Biochemist: The target is an EthD family reductase from Gammaproteobacteria.

Target sequence: MKKLLVLYPRPVDEDGFLTYYREVHLPKALELPGLLSASYSVTNDEGAPFFVYFEAAFRNGPALERAMSSDVGIFLAGDIGNFSPKGAVTVVSDTDILKPLVVTPERLSAGDDNEL

Starting binder: NRIEELKERARRKLRTKEGRASIFRELIEEIGDRLAAFSILWWVAGELMNENKDDPELQEKLREFVRKLLQ

Structural biologist: Nothing here is measured; all structures and effects on binding are computed predictions.

Biochemist: What does changing the binder's glycine 46 to lysine do?

Structural biologist: The mutant is predicted to bind far more weakly than the starting design, our reference. Gly46, in helix 3, only grazes target Ala77 and Gly78. With lysine, no reliable complex emerges, perhaps because a long side chain has no room.

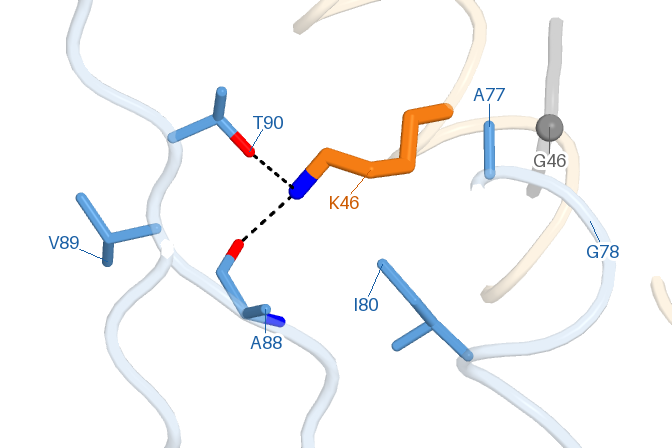
Glycine 46 to lysine near target Ala77 and Gly78, with the old residue gray, the new one orange and target residues blue. In every panel, a dashed line is a polar contact in that particular model; a bond that most other predictions lack is treated as absent in the text.

Biochemist: And arginine 67 to histidine, in helix 4?

Structural biologist: It comes out behind in the prediction. Histidine hydrogen-bonds to target Asp71 and the Ser69 backbone and touches Ile74, but that apparently cannot replace arginine's salt bridge to Asp71.

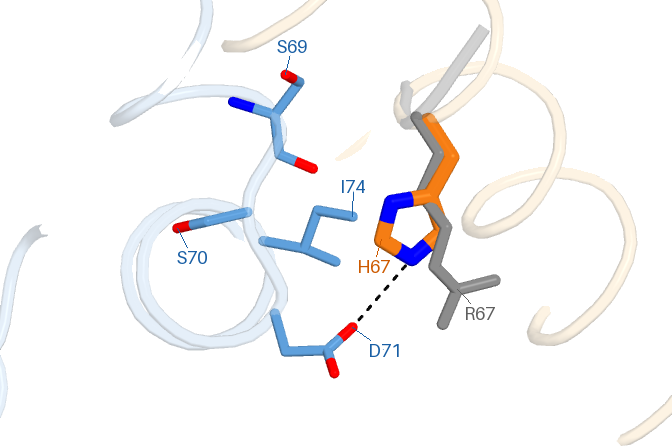
Arginine 67 to histidine, beside target Ser69, Asp71 and Ile74.

Biochemist: What about glycine 46 to phenylalanine?

Structural biologist: That is predicted to be strongly deleterious, leaving the binder's placement uncertain. Both an aromatic and a charged replacement fare badly, which suggests that bulk is the problem opposite target Ala77 and Gly78.

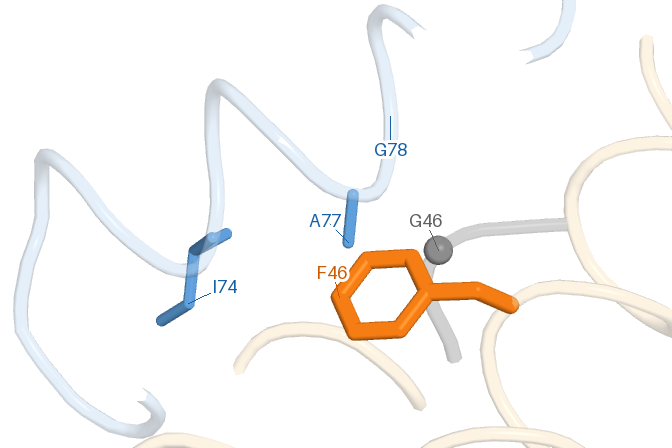
Glycine 46 to phenylalanine, with target Ile74, Ala77 and Gly78.

Biochemist: Suppose we combine tryptophan 42 to tyrosine, arginine 63 to aspartate and valine 66 to isoleucine.

Structural biologist: Predicted binding is much weaker. In the reference, Trp42 on helix 3 hydrogen-bonds to the target backbone at Met68 and Gly73, while Arg63 and Val66 on helix 4 rest against target Ile74. The mutant has no dependable pose, and the blame cannot be divided.

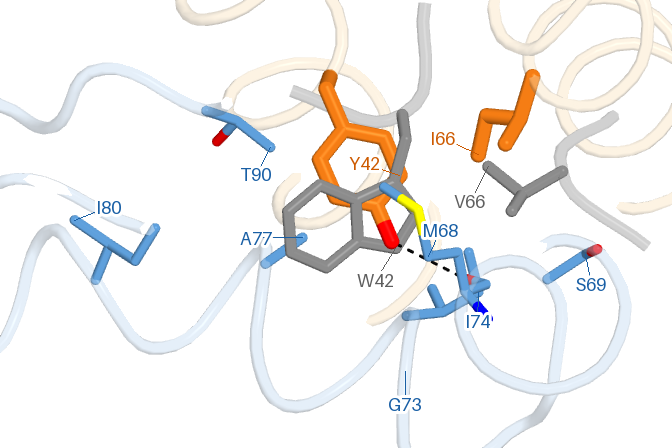
Tryptophan 42 to tyrosine and valine 66 to isoleucine, near target Met68, Gly73 and Ile74.

Biochemist: How about glutamate 47 to arginine, asparagine 50 to arginine and arginine 67 to lysine?

Structural biologist: This mutant falls far behind in the prediction. It replaces Asn50, which hydrogen-bonds from helix 3 to target Gly78 and Asn82, and Arg67, the partner of target Asp71; Glu47 only brushes target Ala77. Without a credible complex, I cannot say which mutation matters.

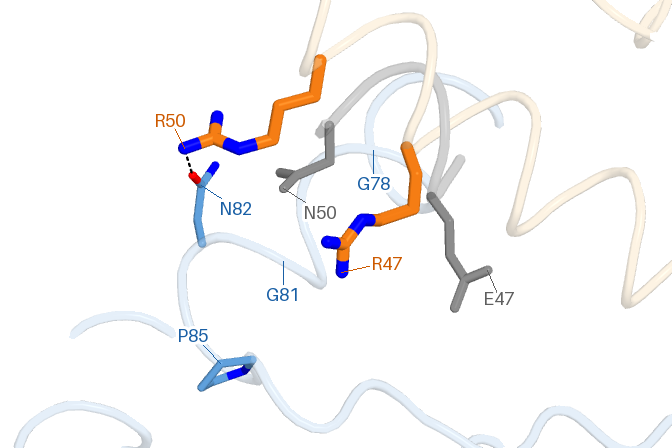
Asparagine 50 and glutamate 47 each changed to arginine, near target Gly78, Gly81 and Asn82.

Biochemist: And lysine 53 to methionine, in the loop after helix 3?

Structural biologist: It is predicted to bind more weakly. A hydrogen bond to target Asn82 gives way to packing against Gly81, and the contacts of binder Trp43 and Met49 rearrange. A polar tip seems better suited here.

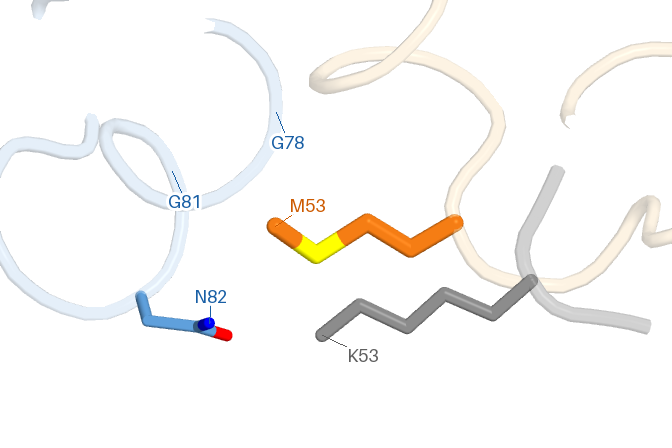
Lysine 53 to methionine, beside target Gly81 and Asn82.

Biochemist: What does tryptophan 42 to asparagine do?

Structural biologist: The predicted effect is strongly deleterious, with no settled binding mode. Tryptophan lies across target Met68, Gly73, Leu76 and Ala77, a surface that a small amide probably cannot cover.

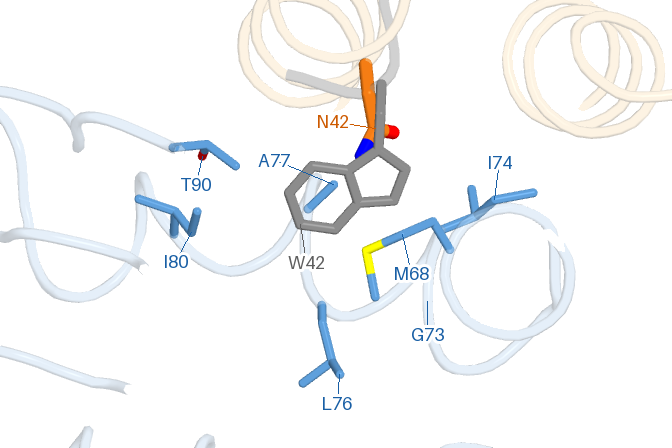
Tryptophan 42 to asparagine, among target Met68, Gly73, Leu76 and Ala77.

Biochemist: And tryptophan 42 to lysine?

Structural biologist: That too is predicted to bind far more weakly, and it cannot be placed reliably. Lysine has length but no flat ring, and presumably brings a charge onto a largely nonpolar patch.

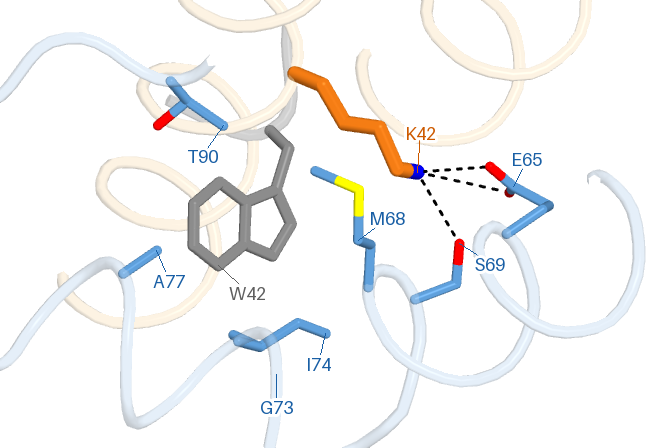
Tryptophan 42 to lysine, with target Met68, Gly73 and Ala77.

Biochemist: What about serine 39 to leucine, in helix 3?

Structural biologist: This mutant is predicted to bind more tightly and becomes the reference. Serine scarcely reaches target Met68, Thr90 and Val92, whereas leucine packs against Val92, plausibly filling a hydrophobic gap. Binder Arg67 also gains contact with target Ile74.

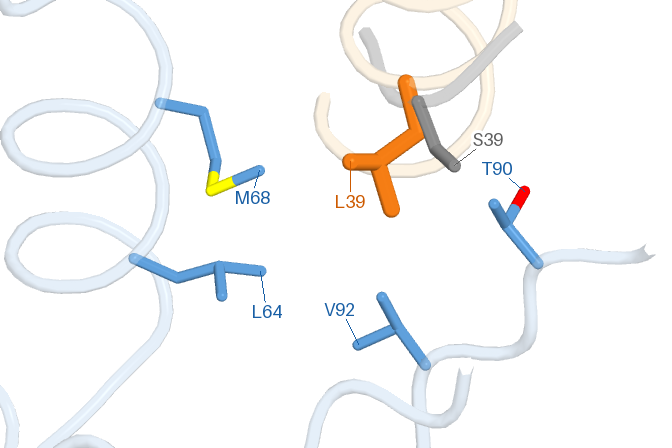
Serine 39 to leucine, near target Met68, Thr90 and Val92.

Biochemist: How does asparagine 50 to serine fare?

Structural biologist: It comes out far behind in the prediction. Asparagine hydrogen-bonds to target Asn82 and the Gly78 backbone and lies against Gly81; serine, though polar, seems too short to do the same. Binder Trp42 also loses its packing against target Gly73.

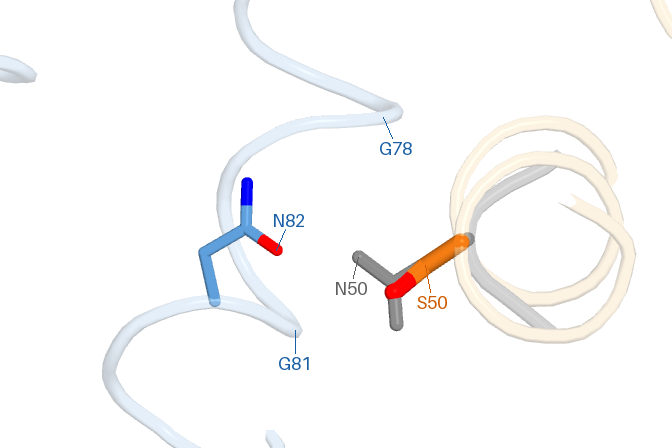
Asparagine 50 to serine, opposite target Gly78, Gly81 and Asn82.

Biochemist: Take arginine 34 to alanine, phenylalanine 38 to leucine and methionine 49 to aspartate, all in helix 3.

Structural biologist: Together they are predicted to be strongly deleterious. In the reference, Arg34 forms a salt bridge with target Glu65, Phe38 covers target Glu65, Met68 and Ser69, and Met49 meets target Ile74. The mutant yields no trustworthy structure to show which loss counts.

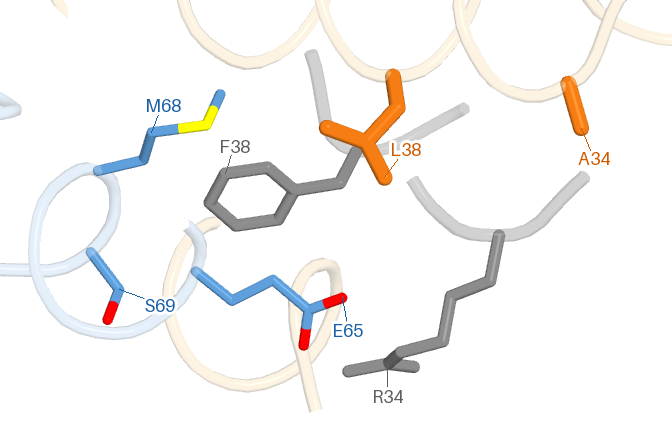
Phenylalanine 38 to leucine and arginine 34 to alanine, by target Glu65, Met68 and Ser69.

Biochemist: And tryptophan 42 to phenylalanine?

Structural biologist: Binding is predicted to be much weaker. The ring still meets target Met68, Gly73 and Ala77, but loses Leu76, Ile80 and the backbone hydrogen bonds. Binder Asn50 also trades its bonds to target Gly78 and Asn82 for one to Gly81. This pose appears to depend on the larger indole and its NH group.

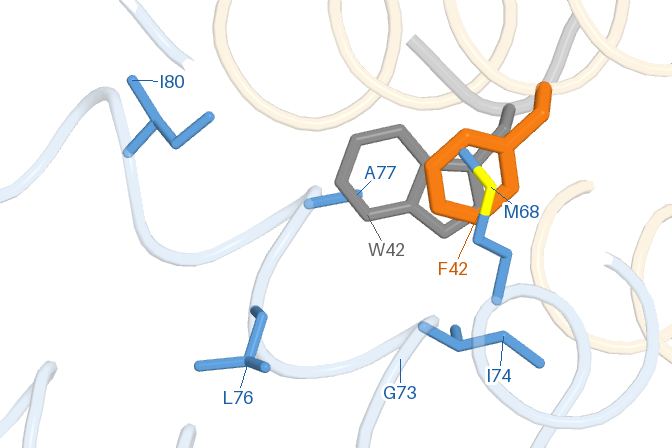
Tryptophan 42 to phenylalanine, amid target Met68, Gly73, Leu76 and Ile80.

Biochemist: What about its neighbor, tryptophan 43 to glutamine?

Structural biologist: That is predicted to be beneficial, and it joins Leu39 in the reference. Tryptophan rests on target Ile80, Gly87, Ala88 and Thr90; glutamine instead hydrogen-bonds to Thr90 and the Ala88 backbone. This junction of loop and strand seems to reward a polar partner.

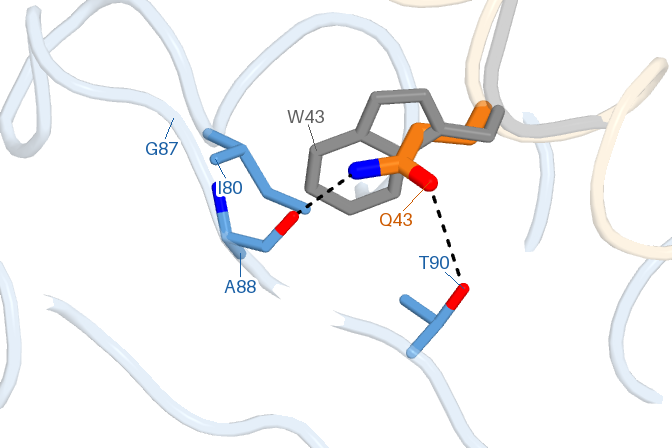
Tryptophan 43 to glutamine, beside target Ile80, Ala88 and Thr90.

Biochemist: Consider phenylalanine 38 to lysine, methionine 49 to leucine and lysine 53 to threonine.

Structural biologist: The prediction puts that mutant far behind. Lys38 gains a salt bridge to target Glu65, but binder Arg34 loses its own, and position 38 no longer touches target Met68. Leu49 hardly reaches target Ile74, Thr53 lets go of target Asn82, and binder Trp42 loses some packing. Any of these could contribute.

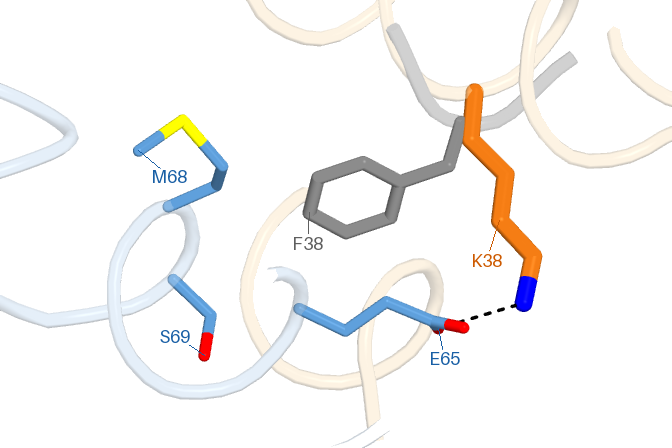
Phenylalanine 38 to lysine, near target Glu65 and Met68.

Biochemist: And leucine 35 to tyrosine, early in helix 3?

Structural biologist: It is predicted to bind more weakly. Tyrosine keeps leucine's contacts with target Lys2, Glu65 and Val92 and adds Gly61, so the contacts do not explain the decline.

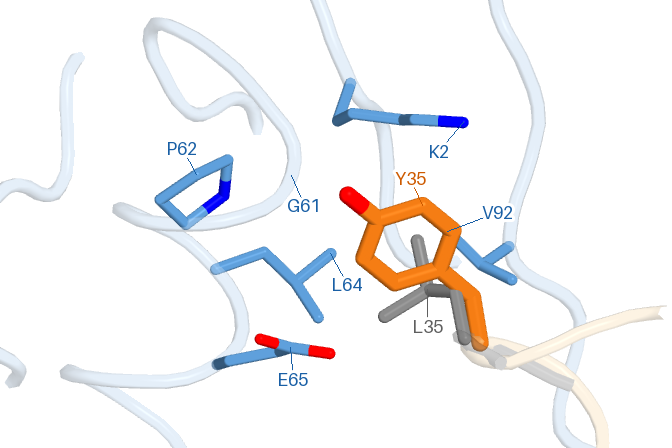
Leucine 35 to tyrosine, with target Lys2, Gly61, Glu65 and Val92.

Biochemist: What of serine 22 to arginine, tryptophan 42 to phenylalanine and asparagine 50 to glutamine?

Structural biologist: The combination is predicted to be highly deleterious and gives no convincing complex. Ser22, in helix 2, has no stable target contact, so I suspect the changes at 42 and 50, where the reference hydrogen-bonds to the target backbone.

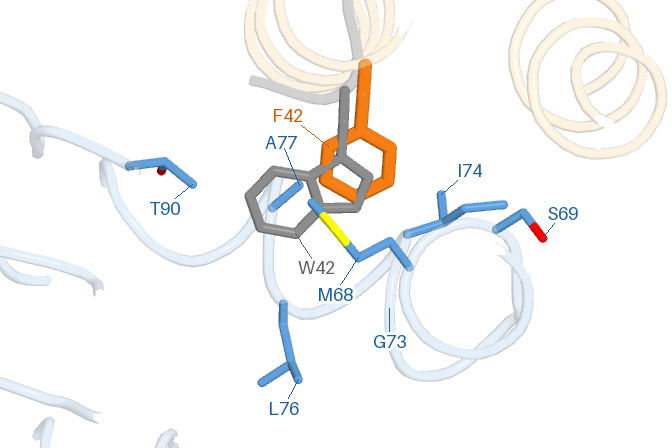
Tryptophan 42 to phenylalanine, near target Met68, Gly73 and Ala77.

Biochemist: How about methionine 49 to phenylalanine?

Structural biologist: It is predicted to bind far more weakly. The ring still touches target Ile74, but the binder shifts, possibly to accommodate it. Binder Arg34 and Leu35 lose target Glu65, and new contacts with target Thr90 and Phe75 apparently do not compensate.

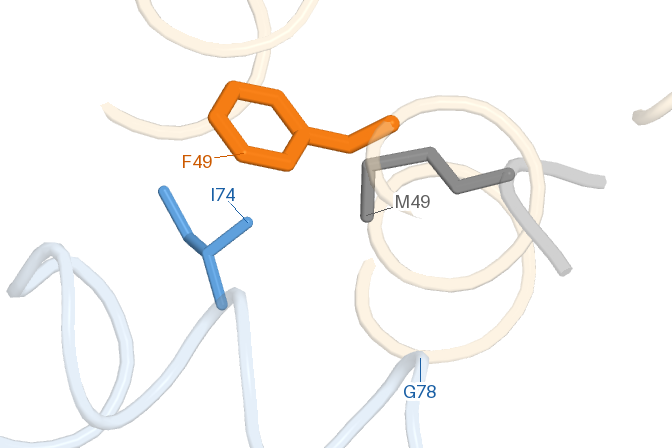
Methionine 49 to phenylalanine, beside target Ile74 and Gly78.

Biochemist: And leucine 39 to asparagine, tryptophan 42 to phenylalanine and methionine 49 to phenylalanine?

Structural biologist: This mutant comes out ahead in the prediction and becomes the reference. The binder shifts, and Asn39 exchanges leucine's contacts with target Leu4 and Val92 for Val89 and Thr90, hydrogen-bonding to the Thr90 backbone. Phe42 keeps target Met68 and Ala77, Phe49 spans target Asp71 and Ile74, and binder Arg34 loses its salt bridge. Each phenylalanine alone is strongly deleterious in earlier predictions, so the mutations seem to depend on one another.

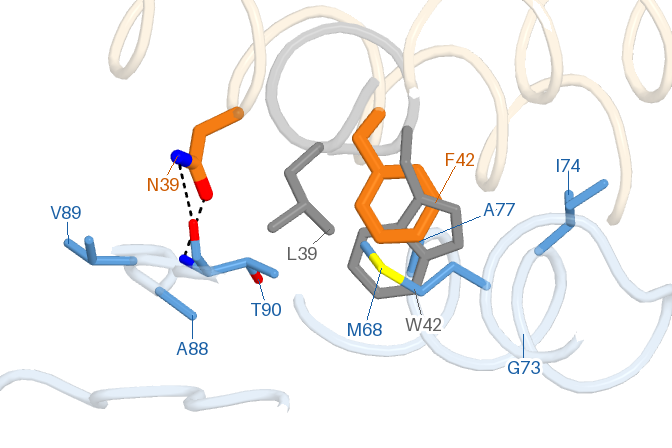
Tryptophan 42 to phenylalanine and leucine 39 to asparagine, with target Met68, Ala77, Val89 and Thr90.

Biochemist: What about asparagine 39 to leucine, phenylalanine 42 to valine and alanine 45 to methionine?

Structural biologist: Much weaker binding is predicted. The pose moves again: Leu39 returns to target Leu4 and Val92, giving up the Thr90 hydrogen bond, and Val42 retains only target Met68. Position 45, also in helix 3, merely skims target Ile74 either way. The lost bond and ring are plausible causes, though neither is isolated.

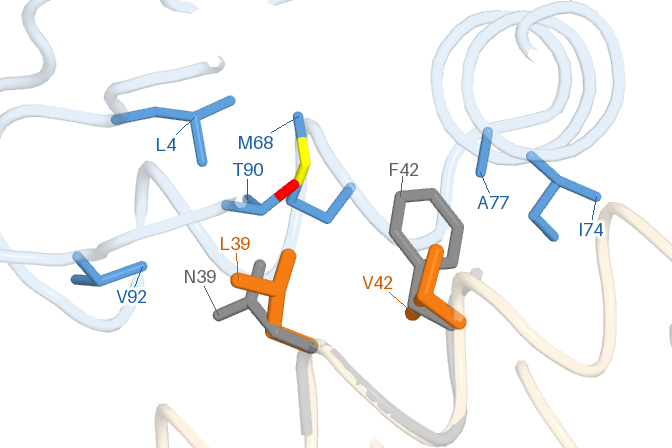
Asparagine 39 to leucine and phenylalanine 42 to valine near target Leu4, Met68, Thr90 and Val92, with the old binder overlaid on the new pose.

Biochemist: Which design is best overall?

Structural biologist: The one carrying serine 39 to asparagine, tryptophan 42 to phenylalanine, tryptophan 43 to glutamine and methionine 49 to phenylalanine. It is predicted to bind far more tightly than the start, with a confidently modelled interface.

Final binder: NRIEELKERARRKLRTKEGRASIFRELIEEIGDRLAAFNILFQVAGELFNENKDDPELQEKLREFVRKLLQ

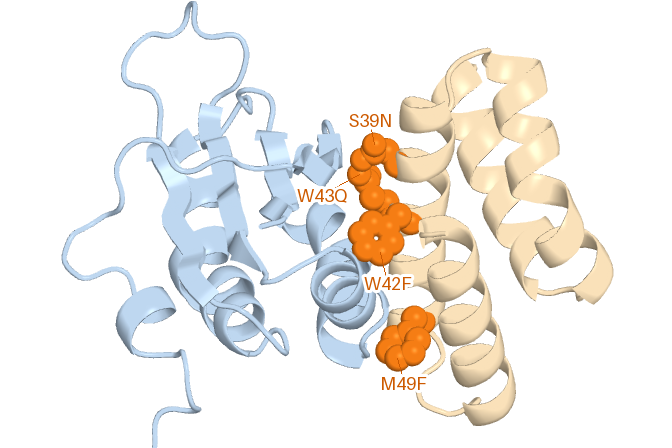
The final complex, with the target pale blue, the binder pale orange and side chains that differ from the start as orange spheres.

Biochemist: So what does this target want from a binder?

Structural biologist: The predictions favor polar partners for its strand and adjoining loop, and mostly nonpolar cover for its helical surface. On binder helix 3, amides at 39 and 43 hydrogen-bond to the target backbone at Thr90 and Ala88, with Leu35 and Phe38 against target Val91 and Thr90. An aromatic ring at 42 covers target Met68 and Ala77, Phe49 meets target Ile74, and Asn50 bonds to the backbone of target Phe75. Helix 4 supplies nonpolar Val66 and Leu70, plus an arginine for target Asp71: Arg67 initially, Arg63 in the final pose.

The predictions disfavor bulk at binder position 46, a small or charged residue at 42, a shorter side chain at 50, tyrosine at 35, methionine at 53 and histidine at 67. Phenylalanines at 42 and 49 come out ahead only together and alongside Asn39, so those three are best carried as a set.